# Shaping a minibinder against avidin

How can a small protein grip a surface that mixes oily side chains, charged groups and exposed backbone? Each polar group it covers gives up water and needs a new partner, while each nonpolar patch calls for a close fit. Here the surface belongs to avidin, the biotin-binding protein of bird egg white, and the binder has 85 residues.

Target sequence: MSPARSAPGCPPAADMVHATSSLLLLLSLALLAPGHSAKKCLLTGKWINDLGSNMTIGAVNNRGEFSGTYHTAVTATSNDIKESPLYGTQNNINKKTQPTFGFTVNWKFSESTTVFTGQCFIDRNGKEVLKTMWLLRSIVDDINDDWKATRVGINVFTRLRSVKE

Starting binder: QDPNLQLLFLLKSDSGKIFNIQFSRKKGLRYSTYVFLADIDKKEIEVEDADKGGKHLFTVPLTEKTEDEIYERSFSLFKKIIAAQ

Folding the sequences together gives this model.
């Protein structure tokens, strides 16, 4: 989003109303120049959540589709890292800098399915943050247990390397 | 009251006798979410750690019969769990 670079000339003093308007327009255009609020929150890369699990998201294609891997930490054994594939989409309507997204984790070590939905934010310090809610659906043997089979939670993801800062 | 404590989810069964209630506590970037499965006919609340795949924590008796009472009982249990951490 690059504004036009043309600026009205500096008019004589007799044209003070236009000169005032031209100055305000120039200030408005300067504020709209590339570089102001232009940072994009990108899903691609490595993320760690508030519980110590991490994920890697690959490239986001032109349809907003992406895939990746989700790595859980098991508290009983810190060396038992479970990896599962994830698949999802980013919303690209109006190409917002802080897009919404959702993905499904296809757990390889559980008969459960988790879906995440959230938004890719740039925080006030310029850091990318994924703010998400998730639904964990557990398998049940009886249709009458359906009501208790879904759990809801919150995860916040930050860049894996940004945790050090 | 406490801005770091929130209801995330409340689902009532068609019969009105069974409730799935989930609260979360925010501390910095960390969220701790617990599940309260109340069953009026069984007269119990099962409590789970949502962040550990629904791991069972404990079960307590339930005598309450209205949604508001069950909500308040579940929130009281949630606060006790959080306070013990």
């Amino acid at each position: 989003m690059s504004p036009a670079r043309s600026a009205p000339g500096c008019p004589p003093a007799a044209d003070m109303v236009h000169a005032t308007s031209s100055l305000l327009l120039l200030l408005s255009l300067a504020l709209l120049a590339p570089g102001h609020s232009a940072k994009k929150c990108l899903l691609t890369g490595k993320w760690i959540n508030d519980l110590g699990s991490n994920m890697t998201i690959g490239a986001v294609n032109n349809r907003g589709e992406f895939s990746g891997t989700y790595h859980t930490a098991v508290t009983a054994t810190s060396n038992d890292i479970k990896e599962s594939p994830l698949y999802g989409t980013q919303n690209n309507i109006n190409k917002k800098t802080q897009p919404t997204f959702g993905f499904t984790v296809n757990w390889k070590f559980s008969e459960s399915t988790t879906v995440f939905t959230g938004q890719c934010f740039i925080d006030r310090n310029g850091k990318e943050v994924l703010k998400t809610m998730w639904l964990l659906r557990s398998i049940v043997d009886d249709i009458n247990d359906d009501w208790k089979a879904t759990r809801v939670g919150i995860n916040v993801f930050t860049r894996l390397r940004s945790v050090k800062e | 009251q406490d801005p770091n404590l929130q209801l995330l989810f409340l689902l009532k069964s068609d019969s009105g006798k069974i409730f799935n209630i989930q609260f979360s506590r925010k501390k910095g970037l960390r969220y701790s979410t617990y599940v309260f499965l109340a069953d009026i006919d069984k007269k119990e609340i099962e409590v789970e750690d949502a962040d550990k795949g629904g791991k069972h924590l404990f079960t307590v008796p339930l005598t309450e019969k209205t949604e508001d009472e069950i909500y308040e009982r579940s929130f009281s249990l949630f606060k006790k769990i959080i306070a013990a951490q």

All structures and binding effects described here are computed; none is measured. Each variant applies one or more swaps to the baseline, meaning the best binder so far.

## 1. E48W

Q: Quick sanity check on E48W: gain, loss or wash?

A: A large predicted loss. The binder's Glu48 forms a salt bridge with avidin's Arg151, and with tryptophan there, no reliable bound structure emerges. Lost charge pairing, added bulk or both could be responsible.

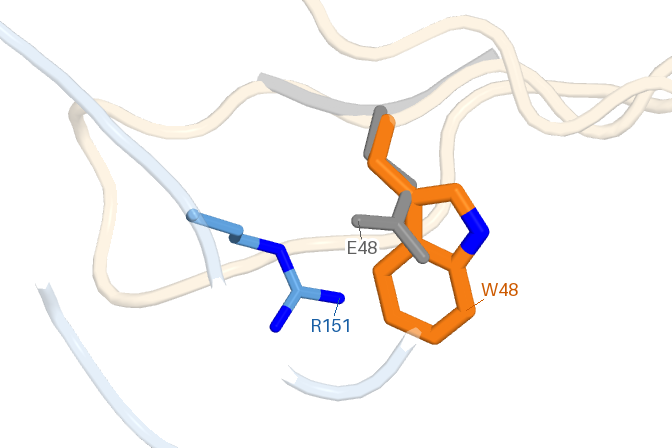
E48W beside avidin's Arg151, with the old side chain gray, the new one orange and the target residue blue. Each close-up shows one of several predicted models, with close polar atoms joined by dashes; the text goes by what most predictions agree on, which may be fewer bonds.

## 2. L11Q

Q: What's the verdict on L11Q?

A: Neutral, with predicted binding about the same. The binder's Leu11 only grazes avidin's Trp147, whereas Gln11 rests against it, as does binder Ser13. Binder Leu37 meanwhile loses contact with avidin's Trp147 and Lys148, so the changes may cancel. The baseline stands.

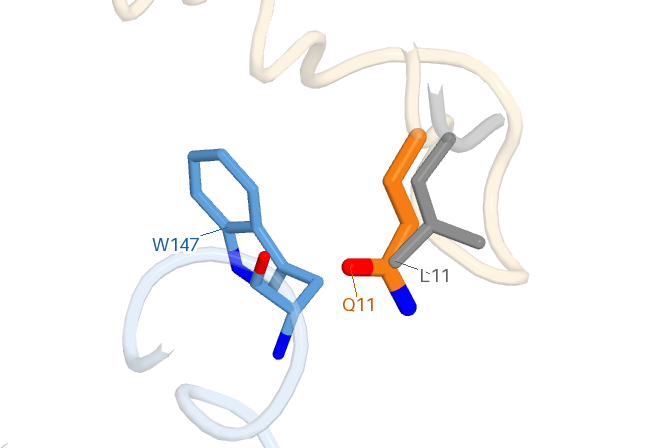
L11Q beside avidin's Trp147.

## 3. V35E

Q: Which bin does V35E belong in: stronger binder, weaker binder or no change?

A: A much weaker binder, by prediction. Val35, on the binder's third strand, lies against avidin's Arg151. Glutamate might seem a natural partner for arginine, yet the variant cannot be placed with confidence. Perhaps this spot needs a compact, nonpolar group.

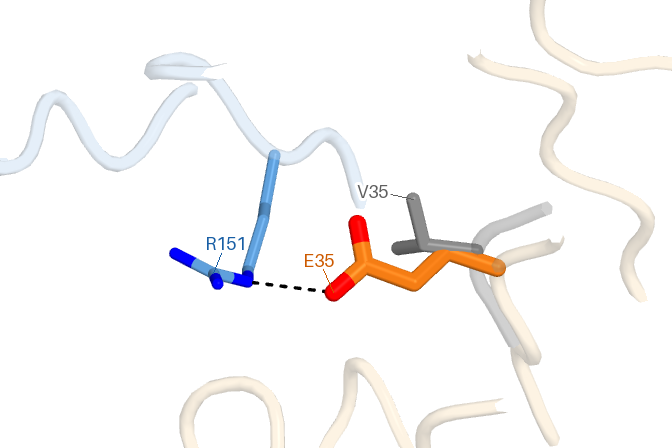
V35E beside avidin's Arg151.

## 4. Q6M

Q: What is the net effect of Q6M on binding?

A: No net effect is predicted. Glutamine and methionine alike only brush avidin's Ile154, suggesting a peripheral position. The backbone hydrogen bond from binder Tyr31 to avidin's Asp50 disappears at no evident cost. The swap is not kept.

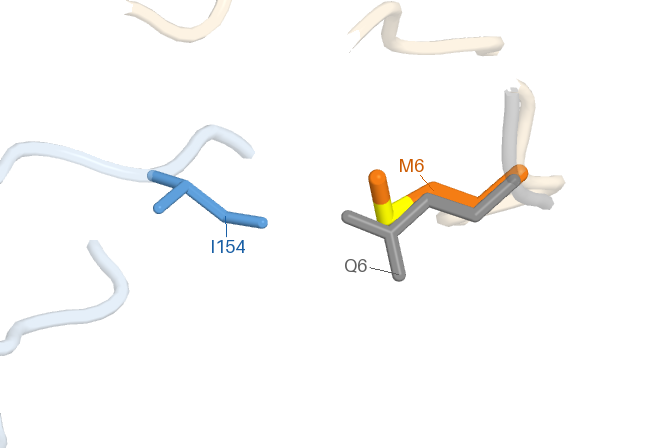
Q6M beside avidin's Ile154.

## 5. A50T

Q: What does A50T do to binding?

A: It impairs predicted binding. Ala50, in a binder loop, skims avidin's Trp134, Arg151 and Val152. Threonine presses on that arginine, and binder Ser13 gains contact with avidin's Trp147. Despite the added contact, the branched side chain may crowd this spot.

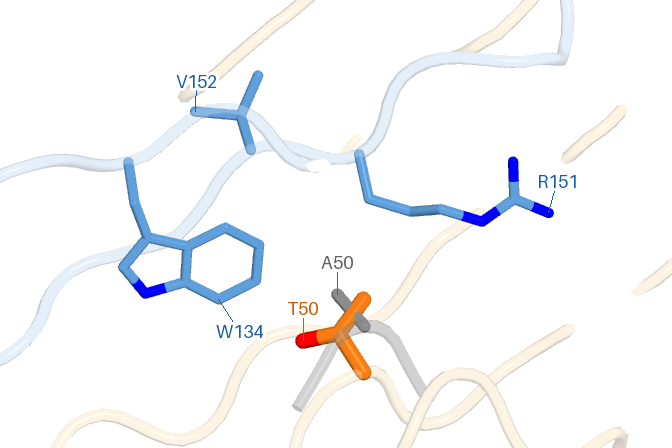
A50T with avidin's Trp134, Arg151 and Val152.

## 6. L11Q/G53M

Q: Is L11Q/G53M deleterious to binding?

A: No, it is predicted to be advantageous, and it becomes the baseline. Gly53, in a binder loop, hardly reaches avidin's Leu136 and Arg151, while methionine settles against avidin's Trp107, Phe109 and Leu136. Binder Gln11 and Ser13 again meet avidin's Trp147, which binder Leu37 leaves.

Since L11Q alone is neutral, the gain probably comes from flexible, nonpolar Met53 covering a hydrophobic patch, although the two swaps could cooperate.

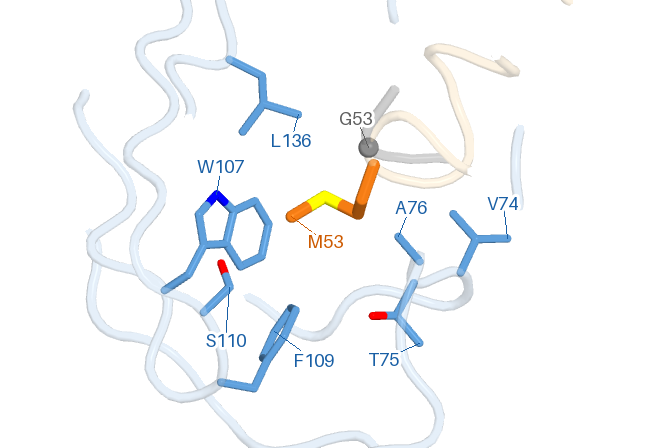
G53M with avidin residues including Trp107, Phe109 and Leu136.

## 7. Y31L

Q: A quick check on Y31L: gain, loss or wash?

A: A large computed loss. Tyr31, on the binder's third strand, covers avidin's Ile154 and Val156 and makes a backbone hydrogen bond to avidin's Asp50. Leucine yields no dependable complex, possibly because it cannot span the surface that the ring covers.

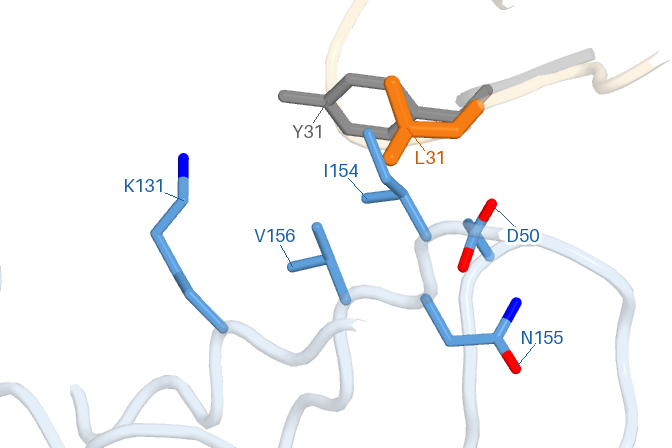
Y31L, laid onto the earlier design's pose, with avidin residues including Asp50, Ile154 and Val156.

## 8. N20V/A50K

Q: What's the verdict on N20V/A50K?

A: Unfavourable, with far weaker binding expected. The binder's Asn20 lies against avidin's Trp147 and hydrogen-bonds to the target backbone at Trp147 and Thr150. Valine's side chain cannot make those bonds, and lysine adds length and charge where binder Ala50 skims avidin's Trp134 and Val152. No convincing complex results, and either swap could be to blame.

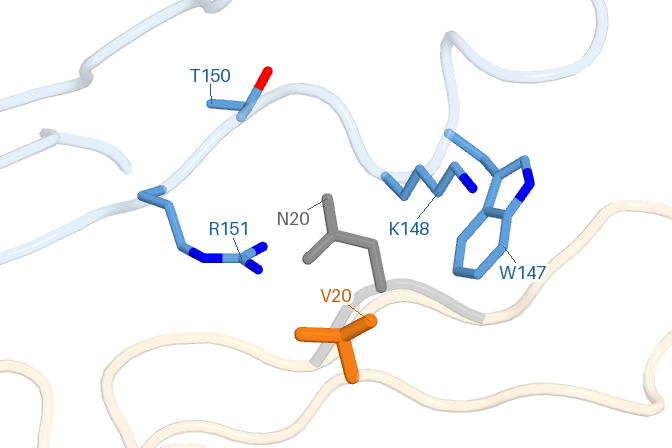
N20V with avidin's Trp147, Lys148, Thr150 and Arg151.

## 9. Q22N

Q: Does Q22N sort as a stronger binder, a weaker binder or no change?

A: A stronger predicted binder, and the new baseline. Gln22, on the binder's second strand, hydrogen-bonds to avidin's backbone at Thr150 and Val152 and leans on its Arg151. Asparagine keeps only the Val152 bond, while binder Val35 regains its packing against the arginine. The shorter amide may fit with less strain, but the contacts alone do not explain the gain.

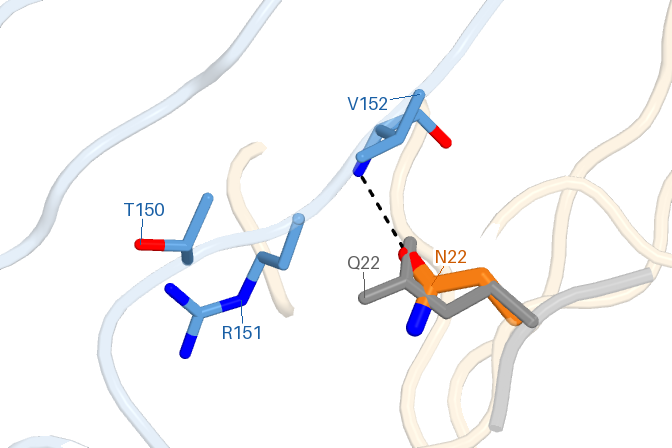
Q22N with avidin's Thr150, Arg151 and Val152.

## 10. V35E

Q: What is the net effect when the current baseline receives V35E?

A: A large net loss in modelled binding. Binder Val35 again starts against avidin's Arg151, and glutamate again leaves the bound arrangement uncertain. A nearby positive charge seems insufficient to pay for stripping water from a carboxylate here.

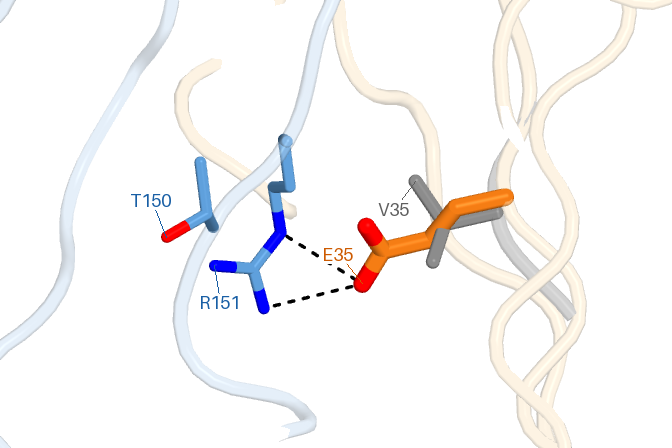
V35E with avidin's Thr150 and Arg151.

## 11. Y31M

Q: How does Y31M affect binding?

A: It severely impairs predicted binding. Binder Met31 keeps the backbone hydrogen bond to avidin's Asp50 and the packing against its Ile154, but loses the contact with its Val156. Together with Y31L, this suggests that hydrophobicity alone cannot replace tyrosine's broad ring.

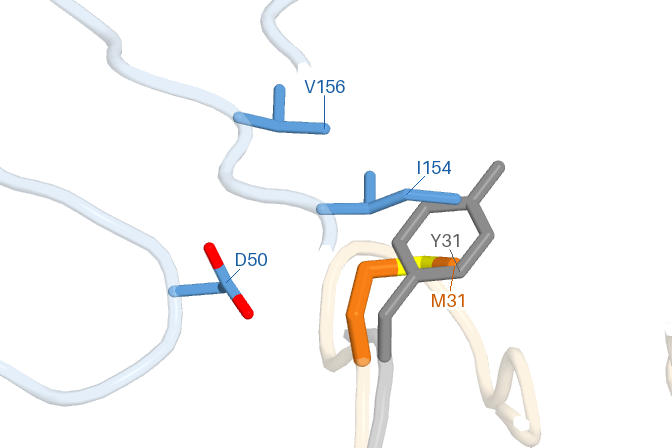
Y31M with avidin's Asp50, Ile154 and Val156.

## 12. F9Y

Q: Is F9Y harmful to binding?

A: No, it is predicted to be neutral. Either ring on the binder's first strand rests on avidin's Val152, and the added hydroxyl appears to contribute little. The baseline keeps Phe9.

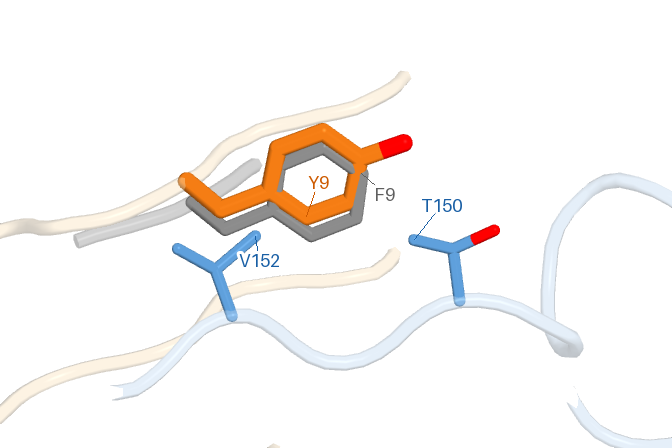
F9Y with avidin's Thr150 and Val152.

## 13. A50S/D51S

Q: Is A50S/D51S a gain, a loss or a wash?

A: A large predicted loss. Binder Ser50, like alanine, only skims avidin's Trp134 and Arg151, trading a light touch on its Leu136 for one on its Val152. Binder Asp51 sits against avidin's Leu51, whereas serine merely brushes that leucine and avidin's Val74. Lost packing or an altered loop shape may matter, but the swaps' effects cannot be separated.

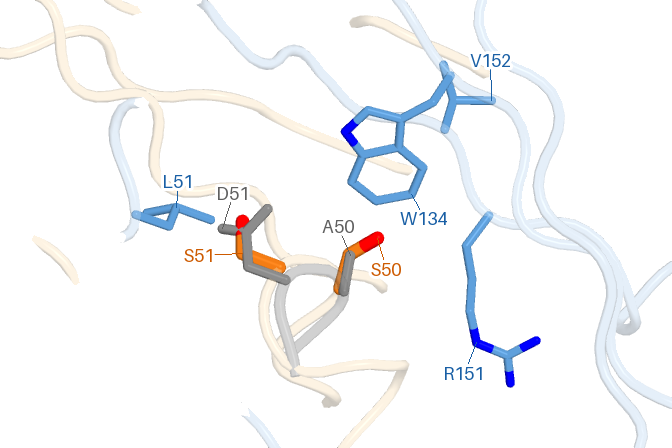
A50S/D51S with avidin's Leu51, Trp134, Arg151 and Val152.

## 14. A50M

Q: What's the verdict on A50M?

A: Unfavourable, with weaker computed binding. Methionine turns alanine's light touches on avidin's Trp134 and Arg151 into close packing, but binder Leu37 loses avidin's Lys148. As with threonine, extra bulk here may disturb the surrounding fit.

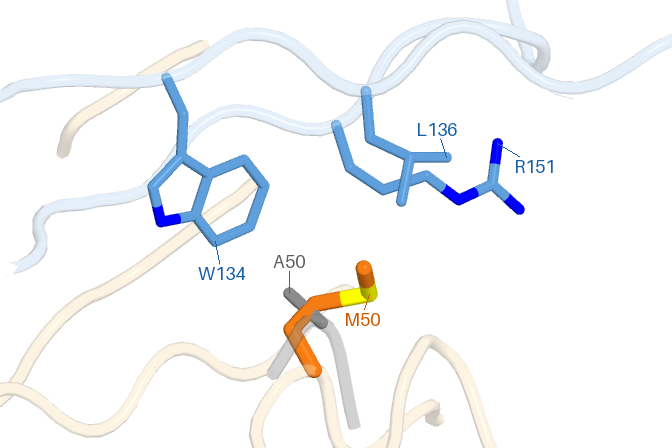
A50M with avidin's Trp134, Leu136 and Arg151.

## 15. I18A

Q: Where does I18A fall: stronger binder, weaker binder or no change?

A: A far stronger predicted binder, and the swap is kept. Alanine, like isoleucine before it on the binder's second strand, lies against avidin's Trp147, and binder Asn20 now also reaches avidin's Lys148. The smaller side chain plausibly lets this target loop nestle closer.

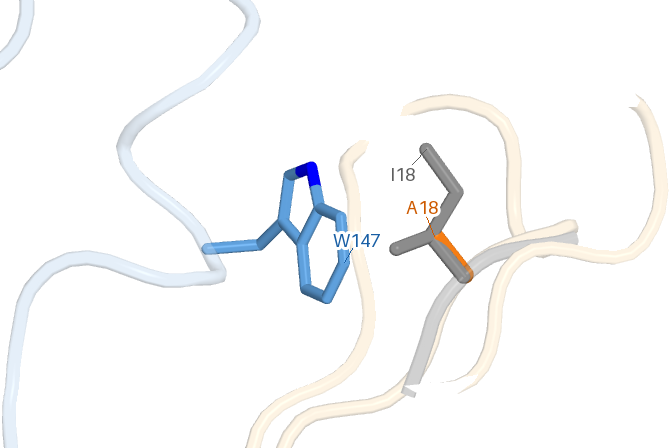
I18A beside avidin's Trp147.

## The resulting design

The best design overall carries L11Q/I18A/Q22N/G53M. It is predicted to bind far better than the starting binder, and its interface is modelled with confidence.

Final binder: QDPNLQLLFLQKSDSGKAFNINFSRKKGLRYSTYVFLADIDKKEIEVEDADKMGKHLFTVPLTEKTEDEIYERSFSLFKKIIAAQ

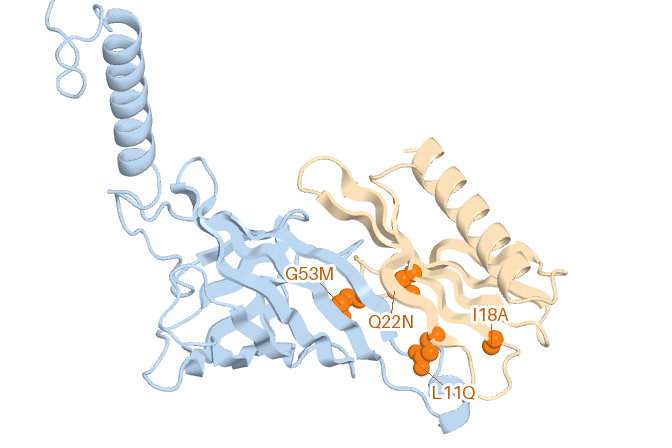
The final complex, with avidin pale blue, the binder pale orange and side chains that differ from the start as orange spheres.

## What avidin wants from a binder

The predictions favour amides that hydrogen-bond to avidin's backbone: binder Asn20 for target Trp147 and Thr150, and binder Asn22, in preference to glutamine, for target Val152. Around avidin's Trp147 they favour a small Ala18 on the binder, accompanied by Ser13, Leu37 and Gln11, which also hydrogen-bonds to avidin's Asp146 in the final model.

For the nonpolar patches, the favoured binder places Met53 against avidin's Trp107, Phe109 and Leu136, and Tyr31 across avidin's Ile154 and Val156. Binder Leu8 and either phenylalanine or tyrosine at position 9 cover avidin's Val152. Avidin's Arg151 is met by the binder's acidic Glu48 and compact, nonpolar Val35.

On the binder, the predictions disfavour glutamate at 35, tryptophan at 48, leucine or methionine at 31, and added bulk at 50. Keeping Asn20 and Asp51 looks prudent, although each is changed only alongside a second swap.